The target is a MarR family DNA-binding transcriptional regulator from Desulfobacula.

Target sequence: MAEKKLLGYMLGKLHRLHLAAVKEKIKPLDIQPGHLPFIATLLDHETPMIQDDIGSHVFIDKSVAARGIDSLEKKGFLNRSINPENRRQKLVELTNMSRNIKQKLFDSLNKASEELLSALSPEEQDRLMDLLDRMLHGALKR

Starting antibody Fv, with the heavy chain (HC) and light chain (LC) each numbered sequentially: VH: QVQLQESGAEVMKPGASVKISCKATGYIFELYAIEWVKQRPGHGLEWIGEIYIINGKTYYNEKFKGKATFTADTSSNTAYMQLSSLTSEDSAVYYCARRPRNSGYWGQGTTLTVSS VL: DIELTQSPATLSVTPGDSVSLSCRASQSINDRLHWYQQKSHESPRLLIKYASELVSGIPSRFSGSGSGTDFTLSINSVETEDFGMYFCQQRVGIRATFGGGTKLEIK

Folding the sequences together gives this model.
Amino acid sequence: MAEKKLLGYMLGKLHRLHLAAVKEKIKPLDIQPGHLPFIATLLDHETPMIQDDIGSHVFIDKSVAARGIDSLEKKGFLNRSINPENRRQKLVELTNMSRNIKQKLFDSLNKASEELLSALSPEEQDRLMDLLDRMLHGALKR
Amino acid sequence: QVQLQESGAEVMKPGASVKISCKATGYIFELYAIEWVKQRPGHGLEWIGEIYIINGKTYYNEKFKGKATFTADTSSNTAYMQLSSLTSEDSAVYYCARRPRNSGYWGQGTTLTVSS
Amino acid sequence: DIELTQSPATLSVTPGDSVSLSCRASQSINDRLHWYQQKSHESPRLLIKYASELVSGIPSRFSGSGSGTDFTLSINSVETEDFGMYFCQQRVGIRATFGGGTKLEIK
């Protein structure tokens, strides 16, 4: 009767539907949808980042993040180097190829989001994003 | 809209400590690093360092280790820089900034004057 | 440490002139060079990122070029609002460094 009212079920279903839409839109780019957070964070940061800090920014376990970053490096989306100021740390930065596809990537992600958001009025979309933002702020402060 | 509001001008004596604040509004504070920059008249800009709010990690320019200490209070969305053992060479304008750099994401600057 | 040397220190021009400002790195930094403008009593403003990428909202009379160690900021037909300080910044790793600046002033 009230099944599917649990927040976790709703987020899980919406996430899977969003991921499927994203996967379809970025197919020509040969990027796993689960690796997109690493690219997006580096695009938004616009400087080299320490590898361990990237995982913190995207809420992904350090070992999972390391494997994803390794895969992206092999595909030519990013480069890694030793931090000369601390040899235990790796610097990660985007390649020129990745920076050059920024607009195409954002357009594809926006189209994927529109597929889910189109069921809502513009006012409802704004309120939803505000509510999600407030939830994220609250969770991060604990 | 992203805004960084710094604390007001400070006049301090040599040997004292001061704490400069940078209050962030218009975005999720924890998800971005805050940088600190020093500007003395005639000396240009010097990068002091940065703090990654999400994990608390700090990175300092070697020149400022022991001089500057970064902290943040996520309950008030405020970053802090403490400067210790002040000398006249610490007299400067201090900026906080959020990434991406300079696209309207700088504080207004805090003027620090150290004099006897 | 990577040092940035800006030249000239001061450039006196009349509005309408075209100018070029130089920034030289002590070692190769590829394209990791960014240009800032700072007007009196204001925060720095980013003009050019990655040597040649014009920031959104910056007038097209500004352009950047160079790679490796030699970089140039060009202003085609200087306007009165362009007078002020210009700094280059490098960031190949975590640490950033700035050049000493070029003052663009009215002749």
């Amino acid at each position: 009767m009230a099944e599917k009212k649990l927040l976790g079920y709703m987020l899980g279903k919406l996430h899977r539907l969003h991921l499927a839409a994203v996967k379809e839109k970025i197919k020509p780019l040969d990027i796993q949808p689960g690796h997109l957070p690493f690219i997006a964070t580096l695009l938004d940061h616009e400087t080299p980042m320490i590898q361990d800090d990237i995982g913190s920014h995207v809420f992904i376990d350090k070992s999972v993040a390391a494997r994803g970053i390794d895969s992206l490096e092999k595909k030519g989306f990013l480069n890694r180097s030793i931090n000369p100021e601390n040899r235990r740390q790796k610097l990660v930065e985007l390649t020129n190829m990745s920076r050059n596809i920024k607009q195409k990537l954002f357009d594809s992600l926006n189209k994927a989001s529109e597929e889910l958001l189109s069921a809502l009025s513009p006012e409802e979309q704004d309120r939803l994003m505000d509510l999600l933002d407030r939830m994220l702020h609250g969770a991060l402060k604990r | 809209q992203v805004q960084l509001q710094e604390s007001g001008a400070e006049v301090m004596k040599p040997g004292a400590s001061v704490k400069i604040s940078c209050k962030a509004t218009g975005y999720i504070f924890e998800l971005y690093a805050i940088e600190w920059v020093k500007q003395r008249p005639g000396h240009g800009l010097e990068w002091i360092g940065e703090i990654y709010i999400i994990n608390g990690k700090t990175y300092y320019n070697e020149k400022f280790k022991g001089k500057a200490t970064f902290t943040a209070d996520t309950s008030s969305n405020t970053a802090y820089m403490q400067l210790s053992s002040l000398t006249s060479e610490d007299s400067a304008v201090y900026y906080c900034a959020r990434r991406p750099r300079n696209s309207g994401y700088w504080g207004q600057g805090t003027t620090l004057t150290v004099s006897s | 440490d990577i040092e940035l040397t800006q030249s000239p220190a001061t450039l006196s021009v009349t509005p309408g002139d075209s100018v070029s400002l130089s920034c030289r790195a002590s070692q190769s930094i590829n394209d990791r060079l960014h240009w800032y403008q700072q007007k009196s009593h204001e925060s720095p403003r980013l003009l050019i990122k990655y040597a040649s990428e014009l920031v959104s909202g910056i007038p097209s009379r500004f352009s950047g070029s160079g790679s490796g160690t030699d970089f140039t900021l060009s202003i085609n037909s200087v306007e009165t609002e362009d007078f002020g300080m210009y700094f280059c910044q490098q960031r190949v790793g975590i640490r950033a460094t700035f050049g000493g600046g070029t003052k663009l002033e009215i002749k």

All structures and binding effects described here are predicted by computation, and none is measured.

The first design makes the change HC Arg99Thr, in CDR-H3, and is predicted to bind about as well as its parent, the starting antibody. The arginine lies against target His45 and Thr47 and hydrogen-bonds to Thr47, whereas the shorter threonine only grazes target Asp44 and His45. Since these contacts go at no evident cost, the arginine probably contributes little overall. The parent is kept.

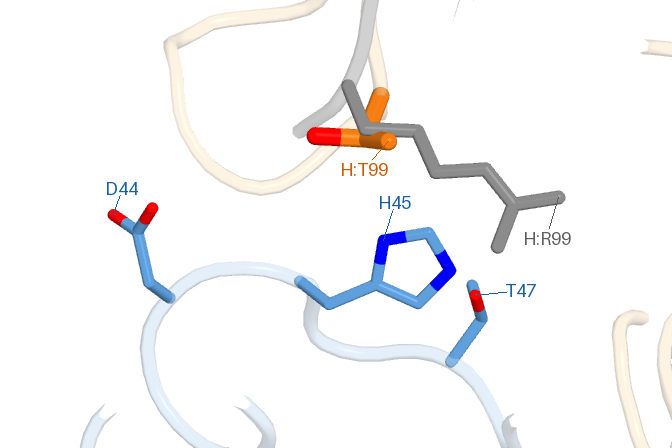
HC Arg99Thr beside target Asp44, His45 and Thr47, with the old side chain in gray, the new one in orange and target residues in blue. Throughout, dashed lines are the polar contacts of just the one model drawn; the text goes by what most predictions agree on, which may be fewer bonds.

The design bearing HC Ile28Leu and HC Tyr32Phe, both in CDR-H1, is predicted to engage the target far less tightly than the parent does. In the parent, Ile28 rests on target Asp133, Leu136 and His137, and Tyr32 just brushes target Asp44. The variant cannot be placed on the target with confidence, so its contacts are unknown. Both changes look conservative, one moving a branch point and the other removing a hydroxyl, and we cannot tell which matters. Neither is kept.

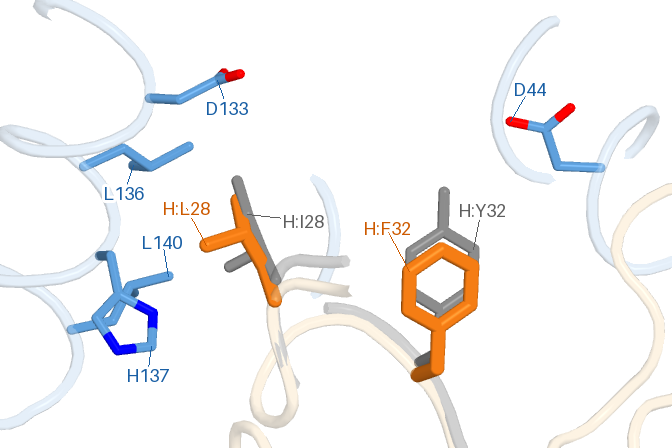
HC Ile28Leu and HC Tyr32Phe with target Asp44, Asp133, Leu136, His137 and Leu140.

Next come HC Tyr52Ile in CDR-H2 and HC Arg101His in CDR-H3. Between this design and the parent, the prediction favors neither. The tyrosine ring sits against target Asp53 and His57, which the isoleucine hardly reaches. Arg101 only skims target Glu46, and the histidine is similarly loose beside target His45, Glu46 and Thr47. Nearby, HC Ile54 leaves target His57 and replaces HC Leu31 on target Leu140. The packing seems to be redistributed without net gain, and the parent stays.

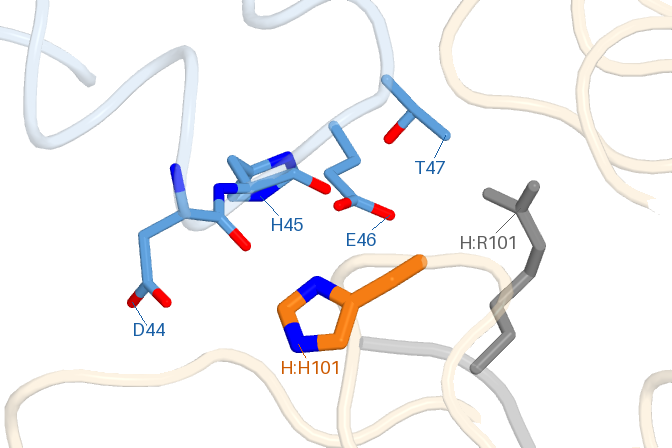
HC Arg101His near target Asp44, His45, Glu46 and Thr47.

LC Ile94Asp, in CDR-L3, brings a large predicted loss of affinity. The isoleucine nestles against target Ile50 and Leu91, a hydrophobic patch formed by a loop and a strand, and with aspartate no reliable pose emerges. A carboxylate pays heavily for shedding its water, and these aliphatic side chains offer no hydrogen bonds in return. That is the likely explanation, and the isoleucine is retained.

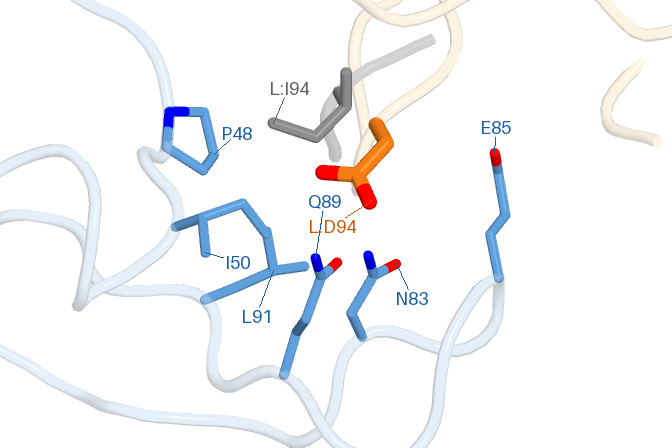
LC Ile94Asp laid onto the parent's pose, with target Pro48, Ile50, Asn83, Glu85, Gln89 and Leu91.

Combining HC Tyr32Gln in CDR-H1 with HC Lys57Phe in CDR-H2 greatly weakens predicted binding. The parent's Lys57 forms a salt bridge with target Asp53, while Tyr32 has only its faint contact with target Asp44. The variant's position on the target is uncertain. Phenylalanine cannot pair with an acid as lysine does, which offers one explanation. However, both designs that alter Tyr32 have fared badly, so that residue may matter more than its contact suggests. The pair is discarded.

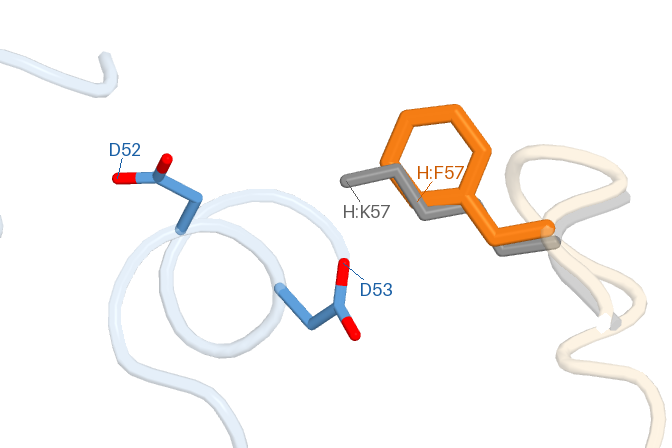
HC Lys57Phe next to target Asp52 and Asp53.

With LC Tyr50Asn, in CDR-L2, the binder is expected to hold the target much less tightly than the parent does. The tyrosine both hydrogen-bonds to the backbone of target Glu46 and lies against target Arg99. No dependable pose is found for the variant. Asparagine can make hydrogen bonds, but it probably lacks the reach and the broad aromatic face needed to serve both partners. Tyr50 stays.

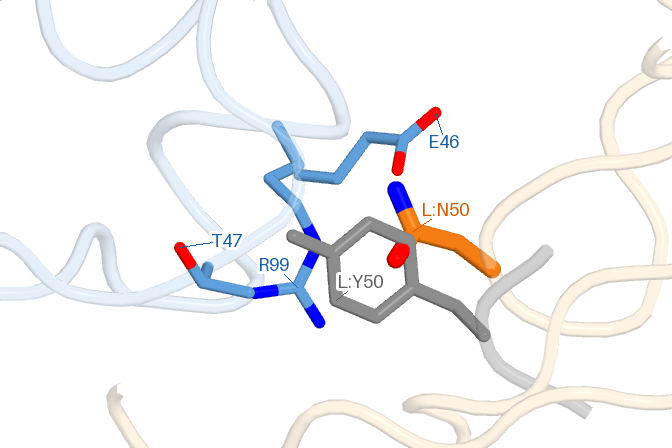
LC Tyr50Asn with target Glu46, Thr47 and Arg99.

Another design pairs HC Arg101Ser in CDR-H3 with LC Arg95Pro in CDR-L3. Of the two binders, the parent is predicted to be the better by far. Its Arg101 is only loosely associated with target Glu46, but Arg95 lies along target Glu85 and forms a salt bridge with it. The variant has no trustworthy pose. Proline offers Glu85 no hydrogen bond donor and restricts the backbone, so it may disturb the loop next to LC Ile94, although this design cannot separate the two changes. The parent is unchanged.

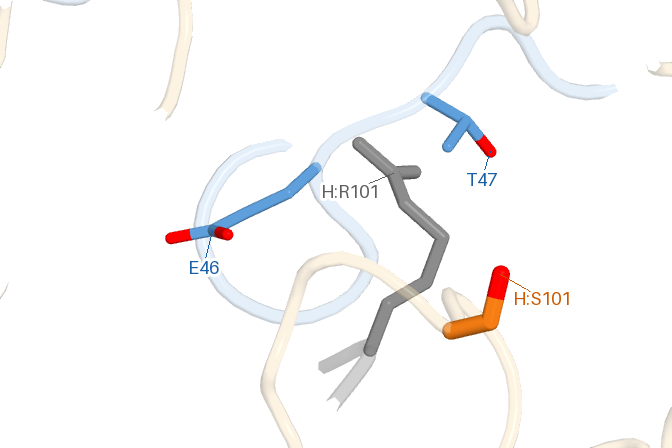
HC Arg101Ser laid onto the parent's pose, near target Glu46 and Thr47.

For LC Tyr50Glu, the forecast is a steep drop in affinity. Glutamate might in principle pair with target Arg99, but the model finds no convincing way to seat this design. The change removes the ring that lies against that arginine and the hydroxyl that can donate to the backbone of target Glu46, itself an acidic residue. Together with the asparagine result, this suggests that polarity alone cannot replace the tyrosine, which is kept.

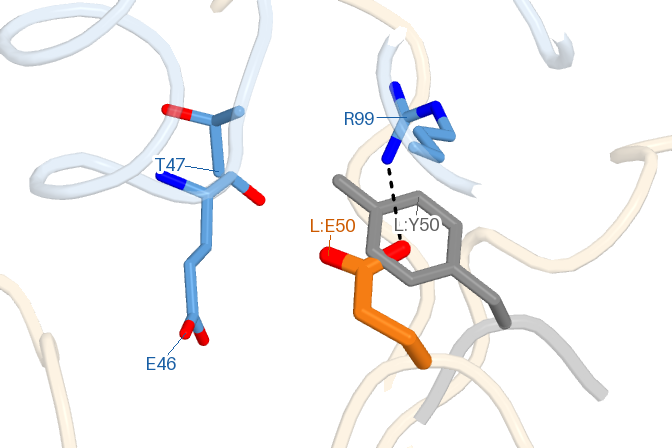
LC Tyr50Glu with target Glu46, Thr47 and Arg99.

HC Tyr52Phe in CDR-H2 and LC Glu53Leu in CDR-L2 together weaken predicted binding severely. In the parent, Tyr52 contacts target Asp53 and His57, and Glu53 has no stable partner on the target. The variant cannot be positioned reliably. The contacts do not explain this result, especially as isoleucine was tolerated at HC position 52 in an earlier pair. Both changes are dropped.

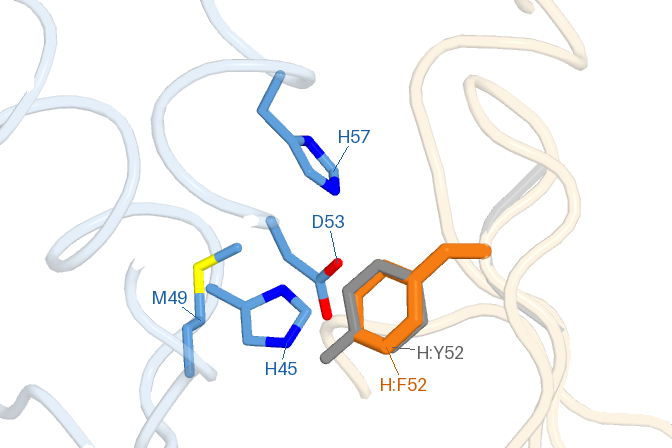
HC Tyr52Phe among target His45, Met49, Asp53 and His57.

The design bearing LC Arg95Thr is predicted to bind more tightly than the parent. The arginine's packing and salt bridge with target Glu85 give way to a hydrogen bond from threonine to the same residue. A salt bridge on a target loop can be worth less than it appears, since a long, flexible side chain must be immobilized to form it. Threonine may satisfy Glu85 more cheaply while remaining a donor, which proline is not. This design becomes the parent.

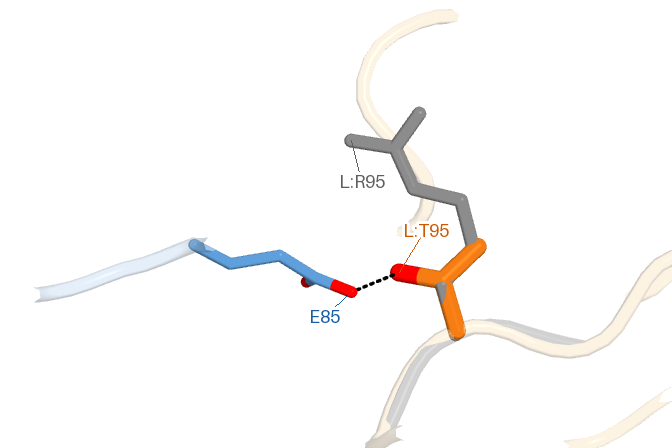
LC Arg95Thr facing target Glu85.

Now take HC Leu31Phe and HC Ala33Ser in CDR-H1, along with HC Arg101Ser. The better predicted binder is the parent. Phenylalanine rests on target Leu140 as the leucine does, and serine, like the alanine, only grazes target His45. The clearest difference is at position 101. In the current parent, the arginine packs and forms a salt bridge with target Asp44, whereas serine merely skims target Asp44, His45 and Glu46. That loss may matter in this setting, but the three effects cannot be separated. None of the changes is carried forward.

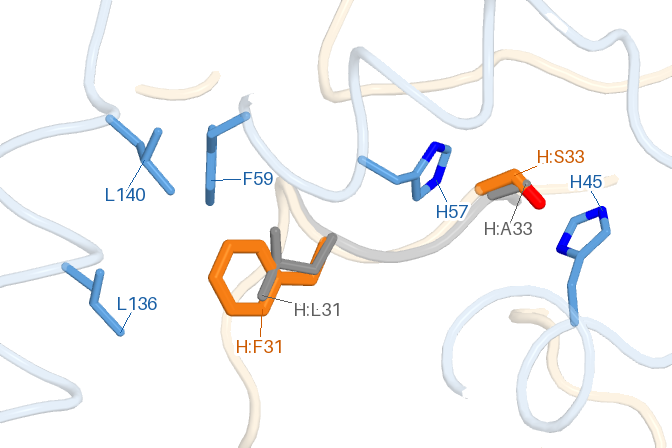
HC Leu31Phe and HC Ala33Ser with target His45, His57, Phe59, Leu136 and Leu140.

HC Arg99Thr with HC Asn102Leu, both in CDR-H3, gives a predicted gain in affinity. Threonine again gives up the arginine's hold on target His45 and Thr47, keeping only a light touch on His45. Where Asn102 hardly meets target Glu46, leucine lies against Glu46 and Thr47 and makes a backbone hydrogen bond to Glu46. HC Arg101 also settles onto target His45, backbone to backbone, and HC Ile28 gains contact with target His137, while packing on target Asp44, Met49 and Ser56 is lost elsewhere.

Because Arg99Thr alone made little difference earlier, the leucine is the likelier source of the gain, though it may depend on the threonine. Even a polar loop has carbon surface that a hydrophobic side chain can cover. Both changes enter the parent.

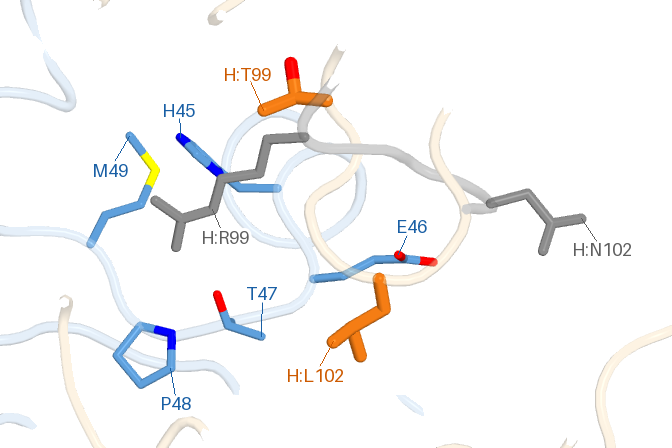
HC Arg99Thr and HC Asn102Leu along target His45, Glu46, Thr47, Pro48 and Met49.

Changing CDR-H2 with HC Tyr52His, HC Ile54Val and HC Tyr59Asp weakens predicted binding. Tyr52 hydrogen-bonds to target His45 and lies against target Asp53 and His57, while histidine hydrogen-bonds to the latter two and keeps the packing on Asp53. Position 54 moves from target Phe59 and Leu140 to target Ser56. Tyr59 covers target Ile50 and Asp53 and hydrogen-bonds to Asp53, but aspartate loses all this and puts a negative charge beside that acid. Repulsion is a plausible cause, though not an isolated one, and added packing of HC Lys57 on target Asp53 does not make up the loss. The parent stands.

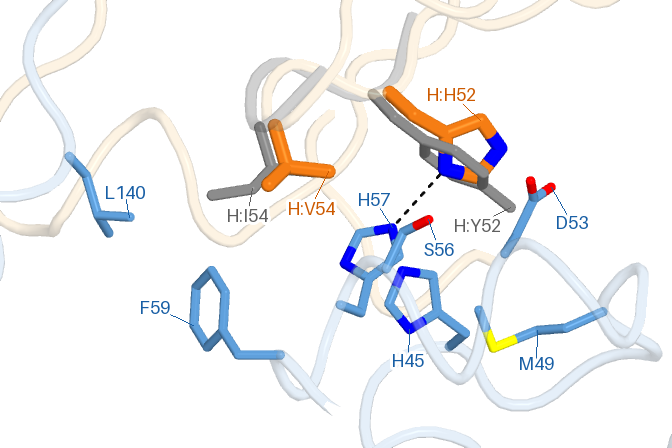
HC Tyr52His and HC Ile54Val with target His45, Met49, Asp53, Ser56, His57, Phe59 and Leu140.

The design bearing HC Glu30Thr in CDR-H1, HC Ile54Val and HC Arg101Ser is expected to engage the target more tightly than the parent does. Glu30 hydrogen-bonds to target His137 and rests on target Leu140, and threonine only brushes that area. Valine keeps the isoleucine's contact with target Phe59 but trades Leu140 for His57. Serine preserves the arginine's backbone pairing with target His45 and its hydrogen bond to target Thr47, while giving up its packing on both and its bond to the backbone of target Pro48.

Elsewhere, the HC Leu31 backbone bonds to target His57, HC Glu50 bonds to target His45, and HC Tyr32 settles on target Asp44. HC Ile28 and Leu31 release target Leu136, His137 and Leu140. The binder appears to shift its grip toward His45 and His57. Val54 and Ser101 each appeared in poorer designs, so their value may depend on context, and no single change can be credited. All three are carried forward.

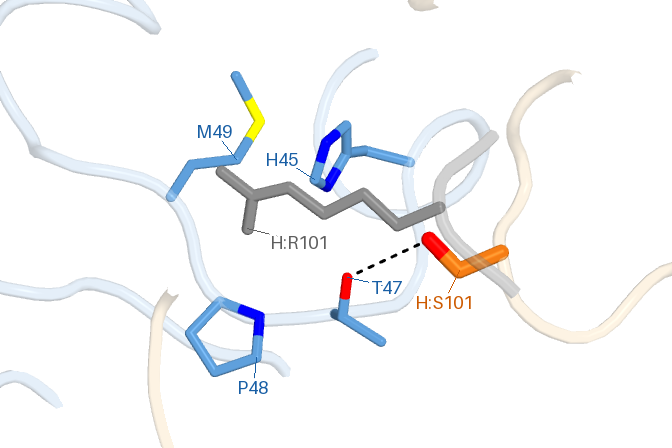
HC Arg101Ser beside target His45, Thr47, Pro48 and Met49.

Consider HC Leu102Pro together with LC Tyr50Ala. Here the parent is the far stronger predicted binder. Leu102 covers target Glu46 and Thr47, and Tyr50 links the Glu46 backbone with target Arg99, but neither replacement keeps a stable contact. The recently gained contacts of HC Leu31, Tyr32 and Glu50 also vanish, and new ones from HC Tyr52 and Asn55 around target Ser56 and His57 do not compensate. The result fits the other replacements of Tyr50, although proline may add harm of its own. The parent is kept.

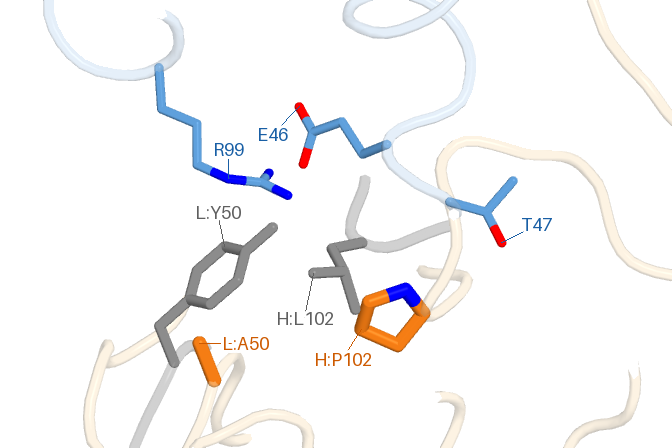
HC Leu102Pro and LC Tyr50Ala with target Glu46, Thr47 and Arg99.

That parent is the best design overall. It carries HC Glu30Thr, Ile54Val, Arg99Thr, Arg101Ser and Asn102Leu, plus LC Arg95Thr. It is predicted to bind far better than the starting antibody, with a confidently modelled interface.

Final sequence: VH: QVQLQESGAEVMKPGASVKISCKATGYIFTLYAIEWVKQRPGHGLEWIGEIYIVNGKTYYNEKFKGKATFTADTSSNTAYMQLSSLTSEDSAVYYCARTPSLSGYWGQGTTLTVSS VL: DIELTQSPATLSVTPGDSVSLSCRASQSINDRLHWYQQKSHESPRLLIKYASELVSGIPSRFSGSGSGTDFTLSINSVETEDFGMYFCQQRVGITATFGGGTKLEIK

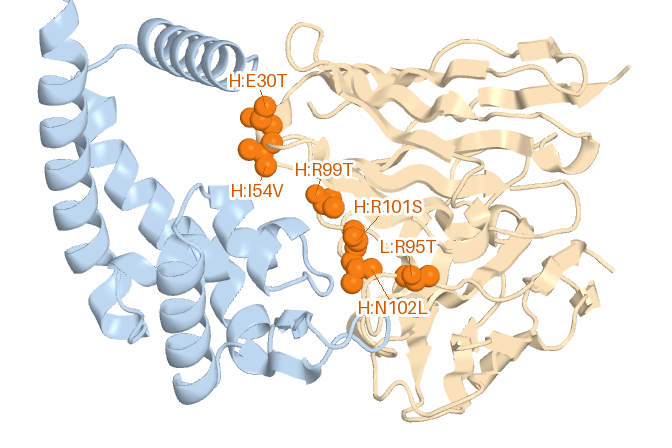
The whole final complex, with the target in pale blue, the binder in pale orange and side chains that differ from the start as orange spheres.

For this target, the predictions favor a binder that closely follows the stretch from target Asp44 to Ile50. The clearest preferences, supported by single changes, are for tyrosine at LC 50, spanning target Glu46 and Arg99, and a hydrophobic side chain at LC 94, against target Met49, Ile50 and Leu91. At LC 95, a short hydrogen bond donor suits target Glu85 better than arginine does.

Evidence from combined changes favors leucine at HC 102 over target Glu46 and Thr47, with backbone pairing from HC 101 to target His45. Small hydroxyl-bearing residues suffice at HC 99 and 101 in this setting. Target Asp53 is well served by lysine at HC 57 and tyrosine at HC 59, and target His57 and Phe59 by an aliphatic residue at HC 54.

The predictions argue against a charge on the Ile50 and Leu91 patch and against replacing LC Tyr50 with a smaller, nonaromatic residue. More tentatively, they discourage an acid beside target Asp53, replacement of HC Tyr32, and proline at LC 95 or HC 102.